The target, a bacterial thioredoxin-like fold domain-containing protein: MKIELYRTILCPRCLLVSRALQKIVAHSPHLELETIEVATNLMRTRKAGIKTVPTIKIGNDVLTGLILTPRMIHRFIEKHLQDNDSGPT

The starting binder, a nanobody (VHH): QVQLVESGGGLVQAGGSLRLSCAASGAIASKVPITWFRQAPGKEREFVAAVSSSGGITTYLPSVKGRFTISRDNAKNTVYLQMSSLKPEDTAVYYCGGFYLDESRGGKLYYYWGQGTQVTVSS

Predicted complex (target, then binder):
């Protein structure tokens, strides 16, 4: 599952989110993290409709806010892992 | 409120040089990282080069690296793109673009674009 993080090095809050995502991906071999720097990806960031940073994107779904706690990030990722689990039991 | 105005475009023969300028105005102009993009007829706009607000960090499209140099003069609020060894493939409208990150508004991004300047490289 591919996770995108839109951020800029000008944003200290983005560093905290980046560290949290790196830890989660390190323990989950089915997850892939791509970090998109706004300054060098201005067209990509605008085209994706990103209006705030940090923003975590999985498919067409986004998580963004002033404070993104590790719990919020885990919940967002788990939501999308459940979508890949089609077992009815 | 940032306004970006490009200048320095024109007609040049292959192998020639041009320097593009992106003049930024507004109270926060020195805080805006600037990116150059270009758009050739019938093609999508592509990244060319970017410079941080301090001028200390630069990056380039691989096909222009070594030929183009981006630089910044914050005393003049102007970003330059020095283009050398120009090829017909470099013919495009060149745009400067930028963003401002407003932490006081929850990390809101504001995007800014100039009007573009035409660069034509004849063979």
């Amino acid at each position: 599952m591919k996770i995108e993080l839109y951020r800029t090095i000008l944003c200290p809050r983005c560093l905290l989110v980046s560290r949290a995502l790196q830890k989660i991906v390190a323990h989950s071999p089915h997850l892939e993290l791509e970090t998109i720097e706004v300054a060098t990806n201005l067209m990509r960031t605008r085209k994706a409709g990103i209006k705030t940073v940090p923003t975590i994107k999985i498919g067409n779904d986004v998580l963004t806010g002033l404070i993104l706690t590790p719990r919020m990030i885990h919940r967002f990722i788990e939501k999308h892992l459940q979508d890949n689990d089609s077992g009815p039991t | 409120q940032v306004q970006l105005v490009e200048s320095g475009g024109g007609l040049v023969q292959a192998g020639g040089s041009l320097r593009l300028s992106c003049a930024a105005s507004g109270a926060i102009a020195s805080k805006v990282p600037i990116t150059w993009f270009r758009q050739a007829p019938g093609k999508e706009r592509e990244f060319v080069a970017a410079v941080s607000s301090s001028g200390g960090i630069t990056t380039y499209l691989p096909s222009v690296k070594g030929r183009f140099t981006i630089s910044r003069d914050n005393a003049k609020n102007t970003v330059y793109l020095q283009m050398s060894s120009l090829k017909p493939e470099d013919t495009a409208v060149y745009y400067c673009g930028g963003f401002y990150l407003d932490e006081s508004r929850g990390g809101k991004l504001y995007y800014y674009w100039g009007q573009g300047t035409q660069v034509t490289v004849s063979s």

The site on the target combined helical residues (R13, V38, A39, T40, L42, M43, T45 and R46) with loops (T8 to C11, N41, I50 to V53, and L66). Much of it was hydrophobic, with a few positive charges mixed in. The nanobody met it with its CDR loops, especially CDR3, and part of its framework. Residues are numbered sequentially along each chain, not by an antibody scheme.

All structures and rankings here came from computation, and none from an experiment. Each variant was made from the current lead and compared with it.

T35V, in the binder's CDR1, ranked about the same as the starting design. Threonine had donated a hydrogen bond to the backbone of target A39. Valine, similar in shape but without the hydroxyl, packed against target A39 and L42 instead. The trade appeared to be even, and T35 stayed.

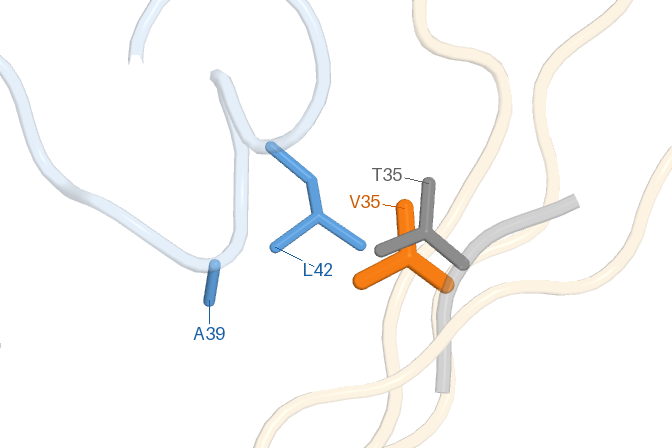
T35V beside target A39 and L42, with the old side chain in gray, the new one in orange and the target's residues in blue. Only one of the repeated predictions is pictured each time, with dashes for its possible hydrogen bonds; only those that persist from model to model count as bonds in the text.

I57W, in CDR2, ranked far better and became the current lead. Isoleucine had only grazed target I9, whereas tryptophan lay against I9, L10 and A39. Binder S52 also came into contact with target L10. The broad indole ring probably covered a hydrophobic patch that the shorter side chain had left exposed.

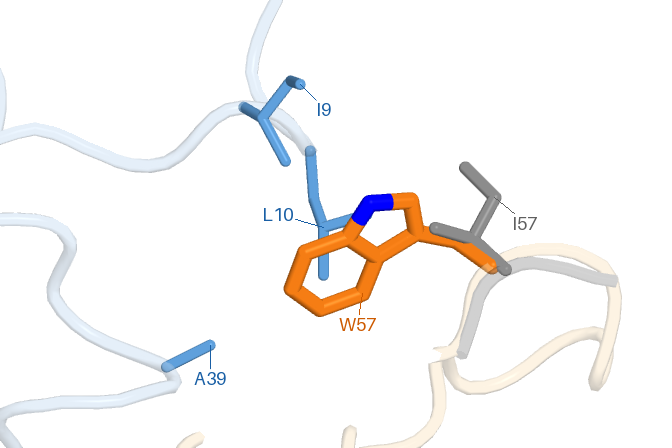
I57W with target I9, L10 and A39, the old binder overlaid on the new pose.

F99H, in CDR3, ranked worse. Phenylalanine had rested against target T8, V38, A39 and L42. Histidine kept the last three and hydrogen-bonded to T8, but binder P33, S52 and W57 all lost contact with target L10. The new bond apparently did not make up for a more polar ring and looser packing nearby.

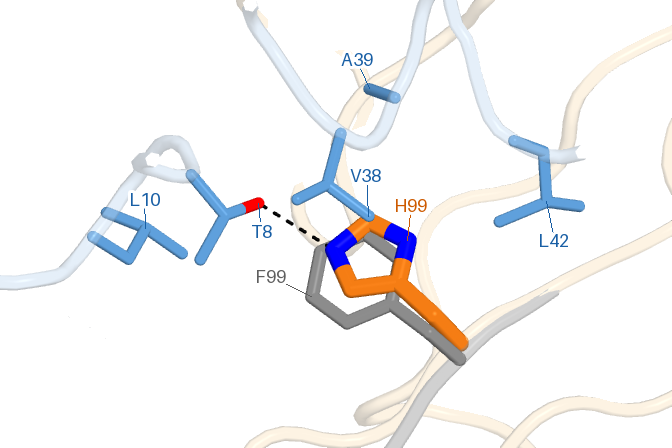
F99H among target T8, L10, V38, A39 and L42.

With G106I, also in CDR3, the design ranked worse. Glycine had sat at the fringe of target T52, V53 and L66. Isoleucine packed against target G65 and L66, while binder W57 came away from target L10. A branched side chain here may have shifted the binder enough to spoil a more useful contact.

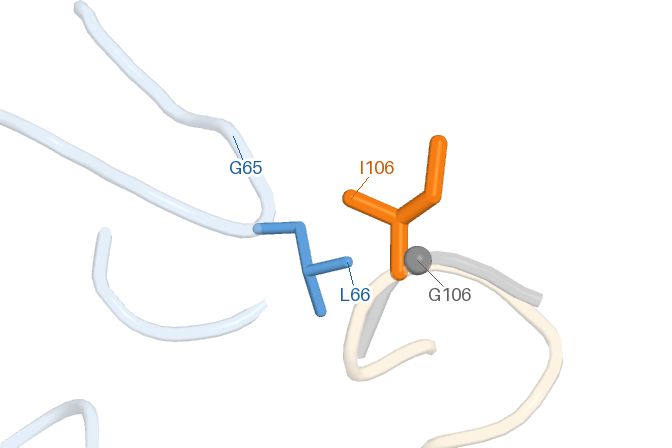
G106I next to target G65 and L66.

F99Y ranked far worse, although it added only a hydroxyl. Tyrosine touched the same target residues as phenylalanine (T8, V38, A39 and L42), yet binder P33, S52 and W57 again lost target L10. The hydroxyl may have found neither room nor a partner in this pocket, disturbing the fit around it.

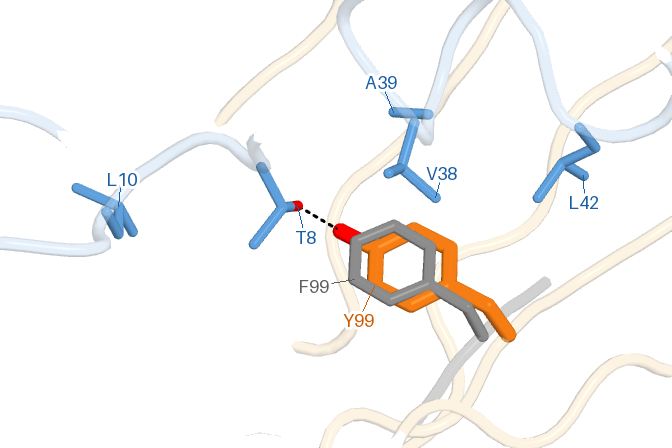
F99Y among target T8, L10, V38, A39 and L42.

G107F, in CDR3, ranked worse than the current lead. Glycine had made a backbone-to-backbone hydrogen bond with target V53. Phenylalanine lost that bond and leaned on target R13 and L66, and the salt bridge from binder E103 to R13 disappeared. The ring seemed to displace polar interactions worth more than its own packing.

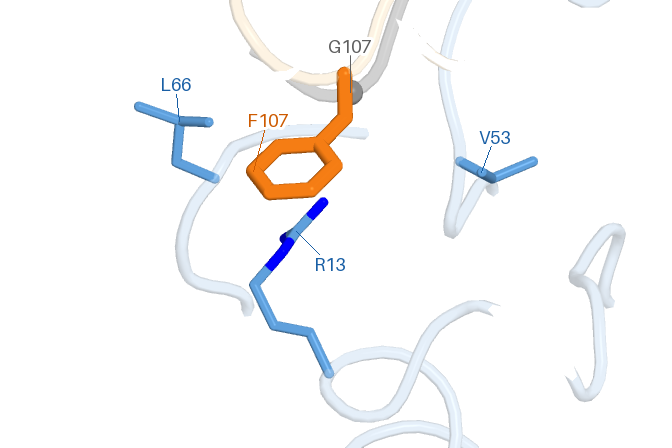
G107F with target R13, V53 and L66.

Lysine at the same position, G107K, ranked far worse. The backbone bond to target V53 survived, but the lysine pressed against target R13, bringing like charges together, and binder W57 lost target L10. Repulsion on top of added bulk was the likely cause.

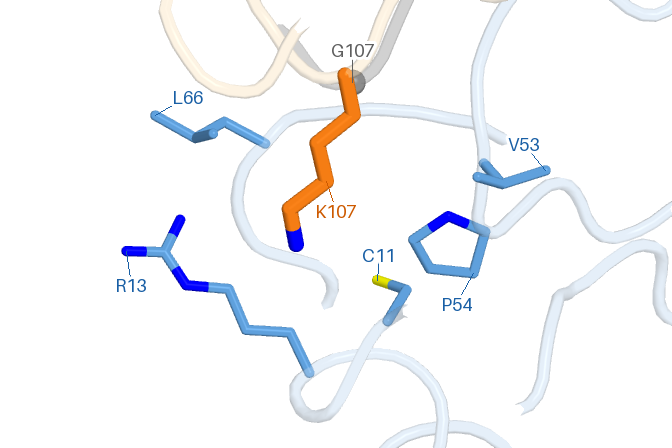
G107K with target C11, R13, V53, P54 and L66.

Y111F, in CDR3, ranked better and was carried forward alongside W57. Tyrosine had packed against target L42, T45 and R46 and hydrogen-bonded to the backbone of I50. Phenylalanine kept the packing without the bond, and binder L109 gained contact with target K51. Removing the hydroxyl may have let this stretch of the loop settle closer. A hydrogen bond can be worth little when its partners must shed water to form it.

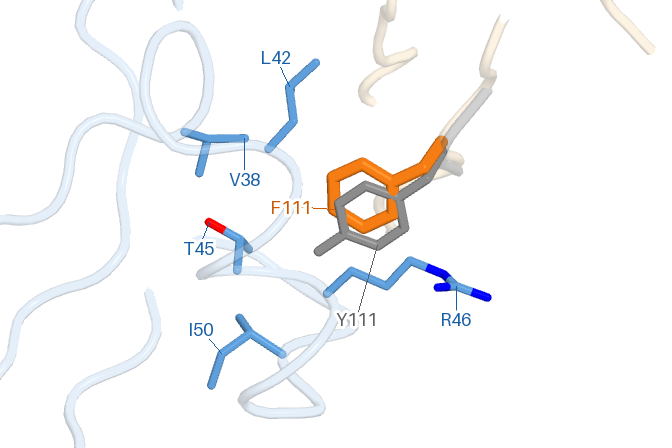
Y111F with target V38, L42, T45, R46 and I50.

G107K, made again on the new lead, ranked far worse. This time the backbone bond to target V53 was lost, and the lysine lay against target R13 and L66. The positive charge beside R13 was common to both lysine variants, which supported repulsion as an explanation.

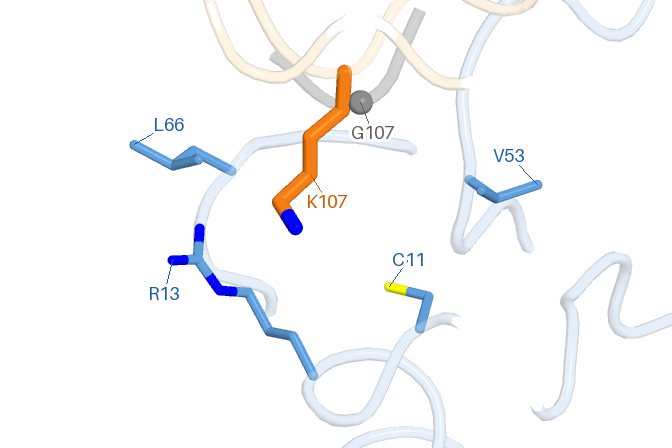
G107K with target C11, R13, V53 and L66.

K31R, in CDR1, left the ranking essentially unchanged and was not kept. Neither lysine nor arginine made a lasting contact with the target, so this swap of positive side chains had little to act on.

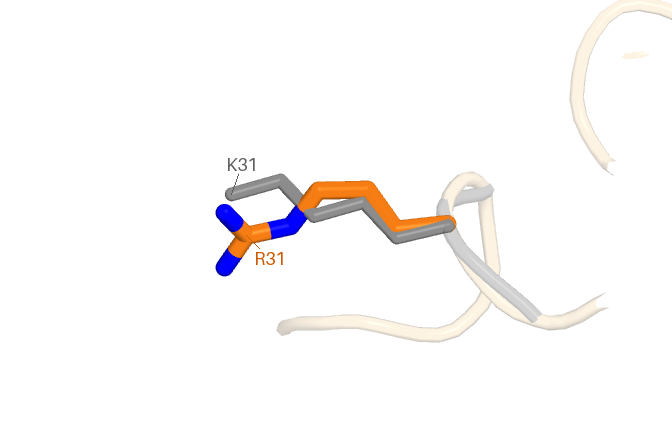
K31R, with no target residue near enough to be drawn.

R105G, in CDR3, also ranked level with the current lead, and the arginine stayed. Neither residue engaged the target consistently. Even in a loop that supplied much of the interface, a whole side chain could go with little predicted effect.

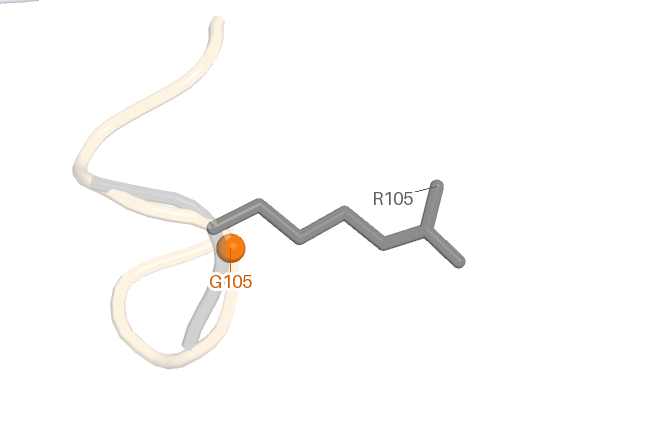
R105G, with no target residue within drawing range.

G107Y ranked worse. Tyrosine preserved glycine's backbone bond to target V53, packed against C11, R13 and L66, and hydrogen-bonded to R13. As with phenylalanine, however, binder E103 lost its salt bridge to R13. Every side chain tried at 107 ran into that arginine, suggesting that glycine's value lay in leaving the space free.

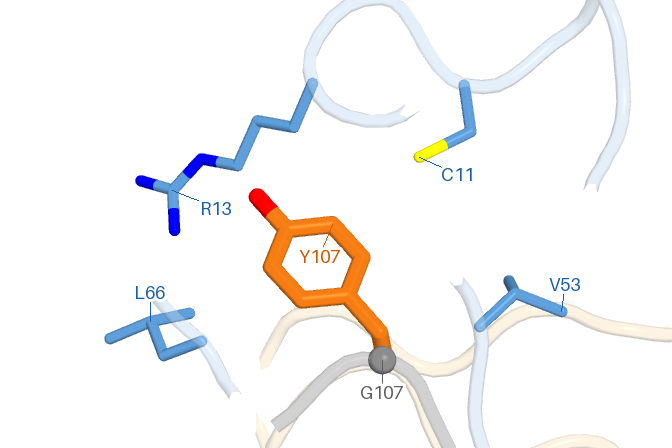
G107Y with target C11, R13, V53 and L66.

W57I, a return to the starting residue, ranked far worse. Where tryptophan had covered target I9, L10 and A39, isoleucine only brushed L10. Binder S52 lost target L10 as well, and binder L101 lost target C11. The reversal showed that tryptophan's predicted advantage held with F111 in place.

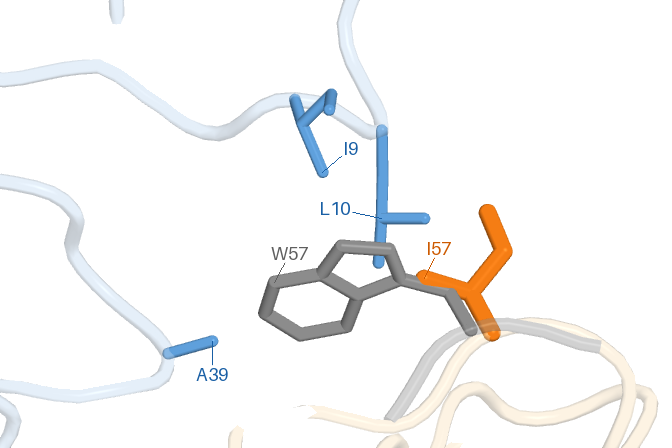
W57I with target I9, L10 and A39.

The F99I variant ranked far worse too. Isoleucine kept phenylalanine's contacts with target V38, A39 and L42 but did not reach T8. Binder L109 picked up target T52, while binder S52 and W57 lost target L10. Hydrophobicity alone was evidently not enough. All three replacements at 99 loosened the packing on L10, so phenylalanine's particular shape probably helped position its neighbors.

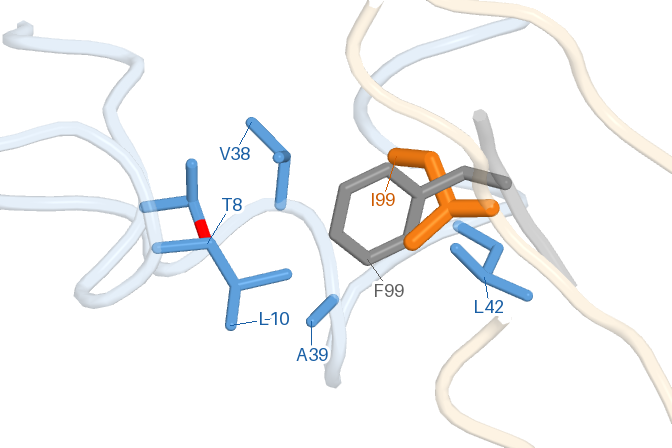
F99I among target T8, L10, V38, A39 and L42.

W57Y ranked far worse than the current lead. Tyrosine kept none of tryptophan's hold on target I9, L10 and A39, making no stable contact at all, and binder S52 lost target L10. The patch seemed to need the size and shape of the indole, for which a smaller aromatic ring was no substitute.

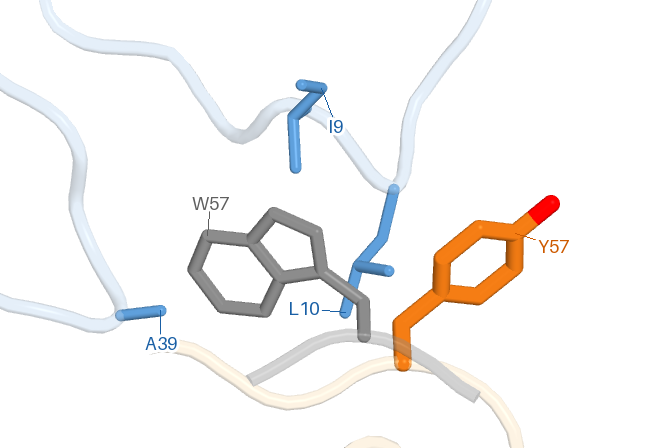
W57Y with target I9, L10 and A39.

G97D, at the base of CDR3, ranked better and became the current lead. Glycine and aspartate both made only glancing contact with target L42, and the one gain was between binder framework residue F37 and target T40. The contacts did not explain the result well, though a small shift in how the framework sat may have contributed.

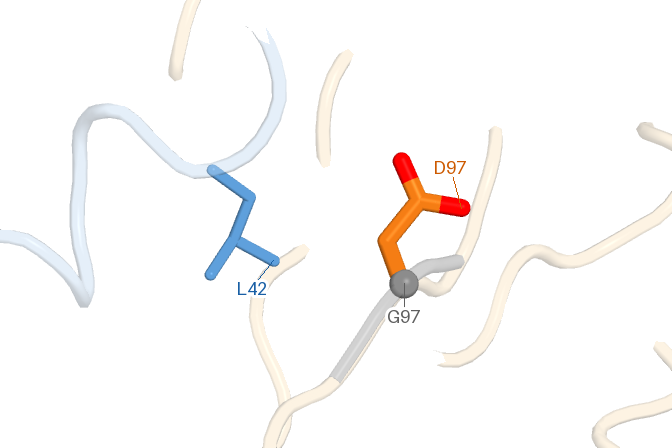
G97D near target L42.

T59I, in CDR2, made no real difference to the ranking and was dropped. Threonine and isoleucine each just skimmed target T40, so the more hydrophobic side chain apparently found little extra surface to cover.

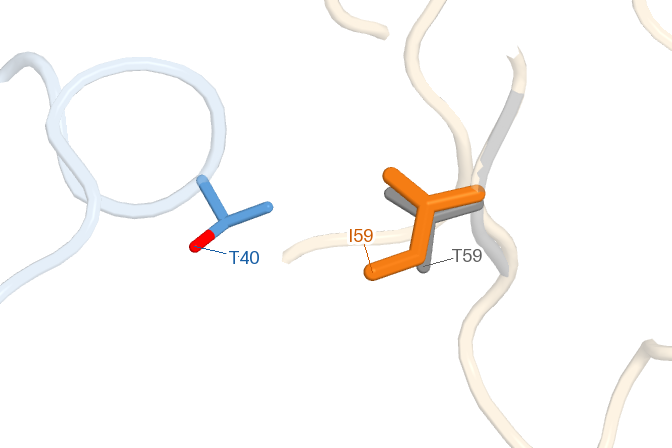
T59I near target T40.

The best design overall was I57W+G97D+Y111F, which ranked far better than the start and had a confidently predicted interface.

Its sequence: QVQLVESGGGLVQAGGSLRLSCAASGAIASKVPITWFRQAPGKEREFVAAVSSSGGWTTYLPSVKGRFTISRDNAKNTVYLQMSSLKPEDTAVYYCDGFYLDESRGGKLYFYWGQGTQVTVSS

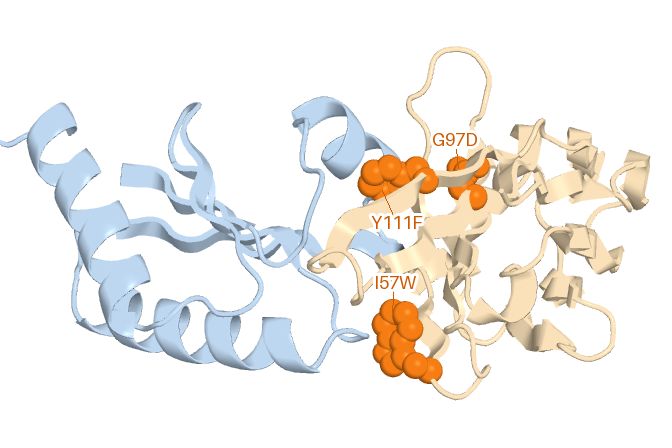
The final complex, with the target in pale blue, the binder in pale orange and the side chains that differ from the start as orange spheres.

For this target, the predictions favored closely fitted hydrophobic rings at three binder positions. Tryptophan at 57 covered target I9, L10 and A39, and gave the largest gain. Phenylalanine at 99 filled the pocket formed by target T8, V38, A39 and L42, and phenylalanine at 111 lay on target L42, T45 and R46. Around them, binder P33 and S52 met target L10, binder L101 and L109 flanked target V53, and framework F37, F47 and W113 covered the helical face from target T40 to R46, although these positions were never varied.

The favored designs also kept backbone hydrogen bonds from binder G107 and L109 to target V53 and K51, and the salt bridge from binder E103 to target R13. Aspartate was preferred to glycine at 97 for unclear reasons, while the mutations tried at 31, 35, 59 and 105 mattered little. The predictions argued against a smaller side chain at 57, a polar ring or branched aliphatic residue at 99, a hydroxyl on the ring at 111, and bulk at 106 or 107, especially a positive charge beside target R13. They also argued against buying new contacts at the cost of the packing on target L10.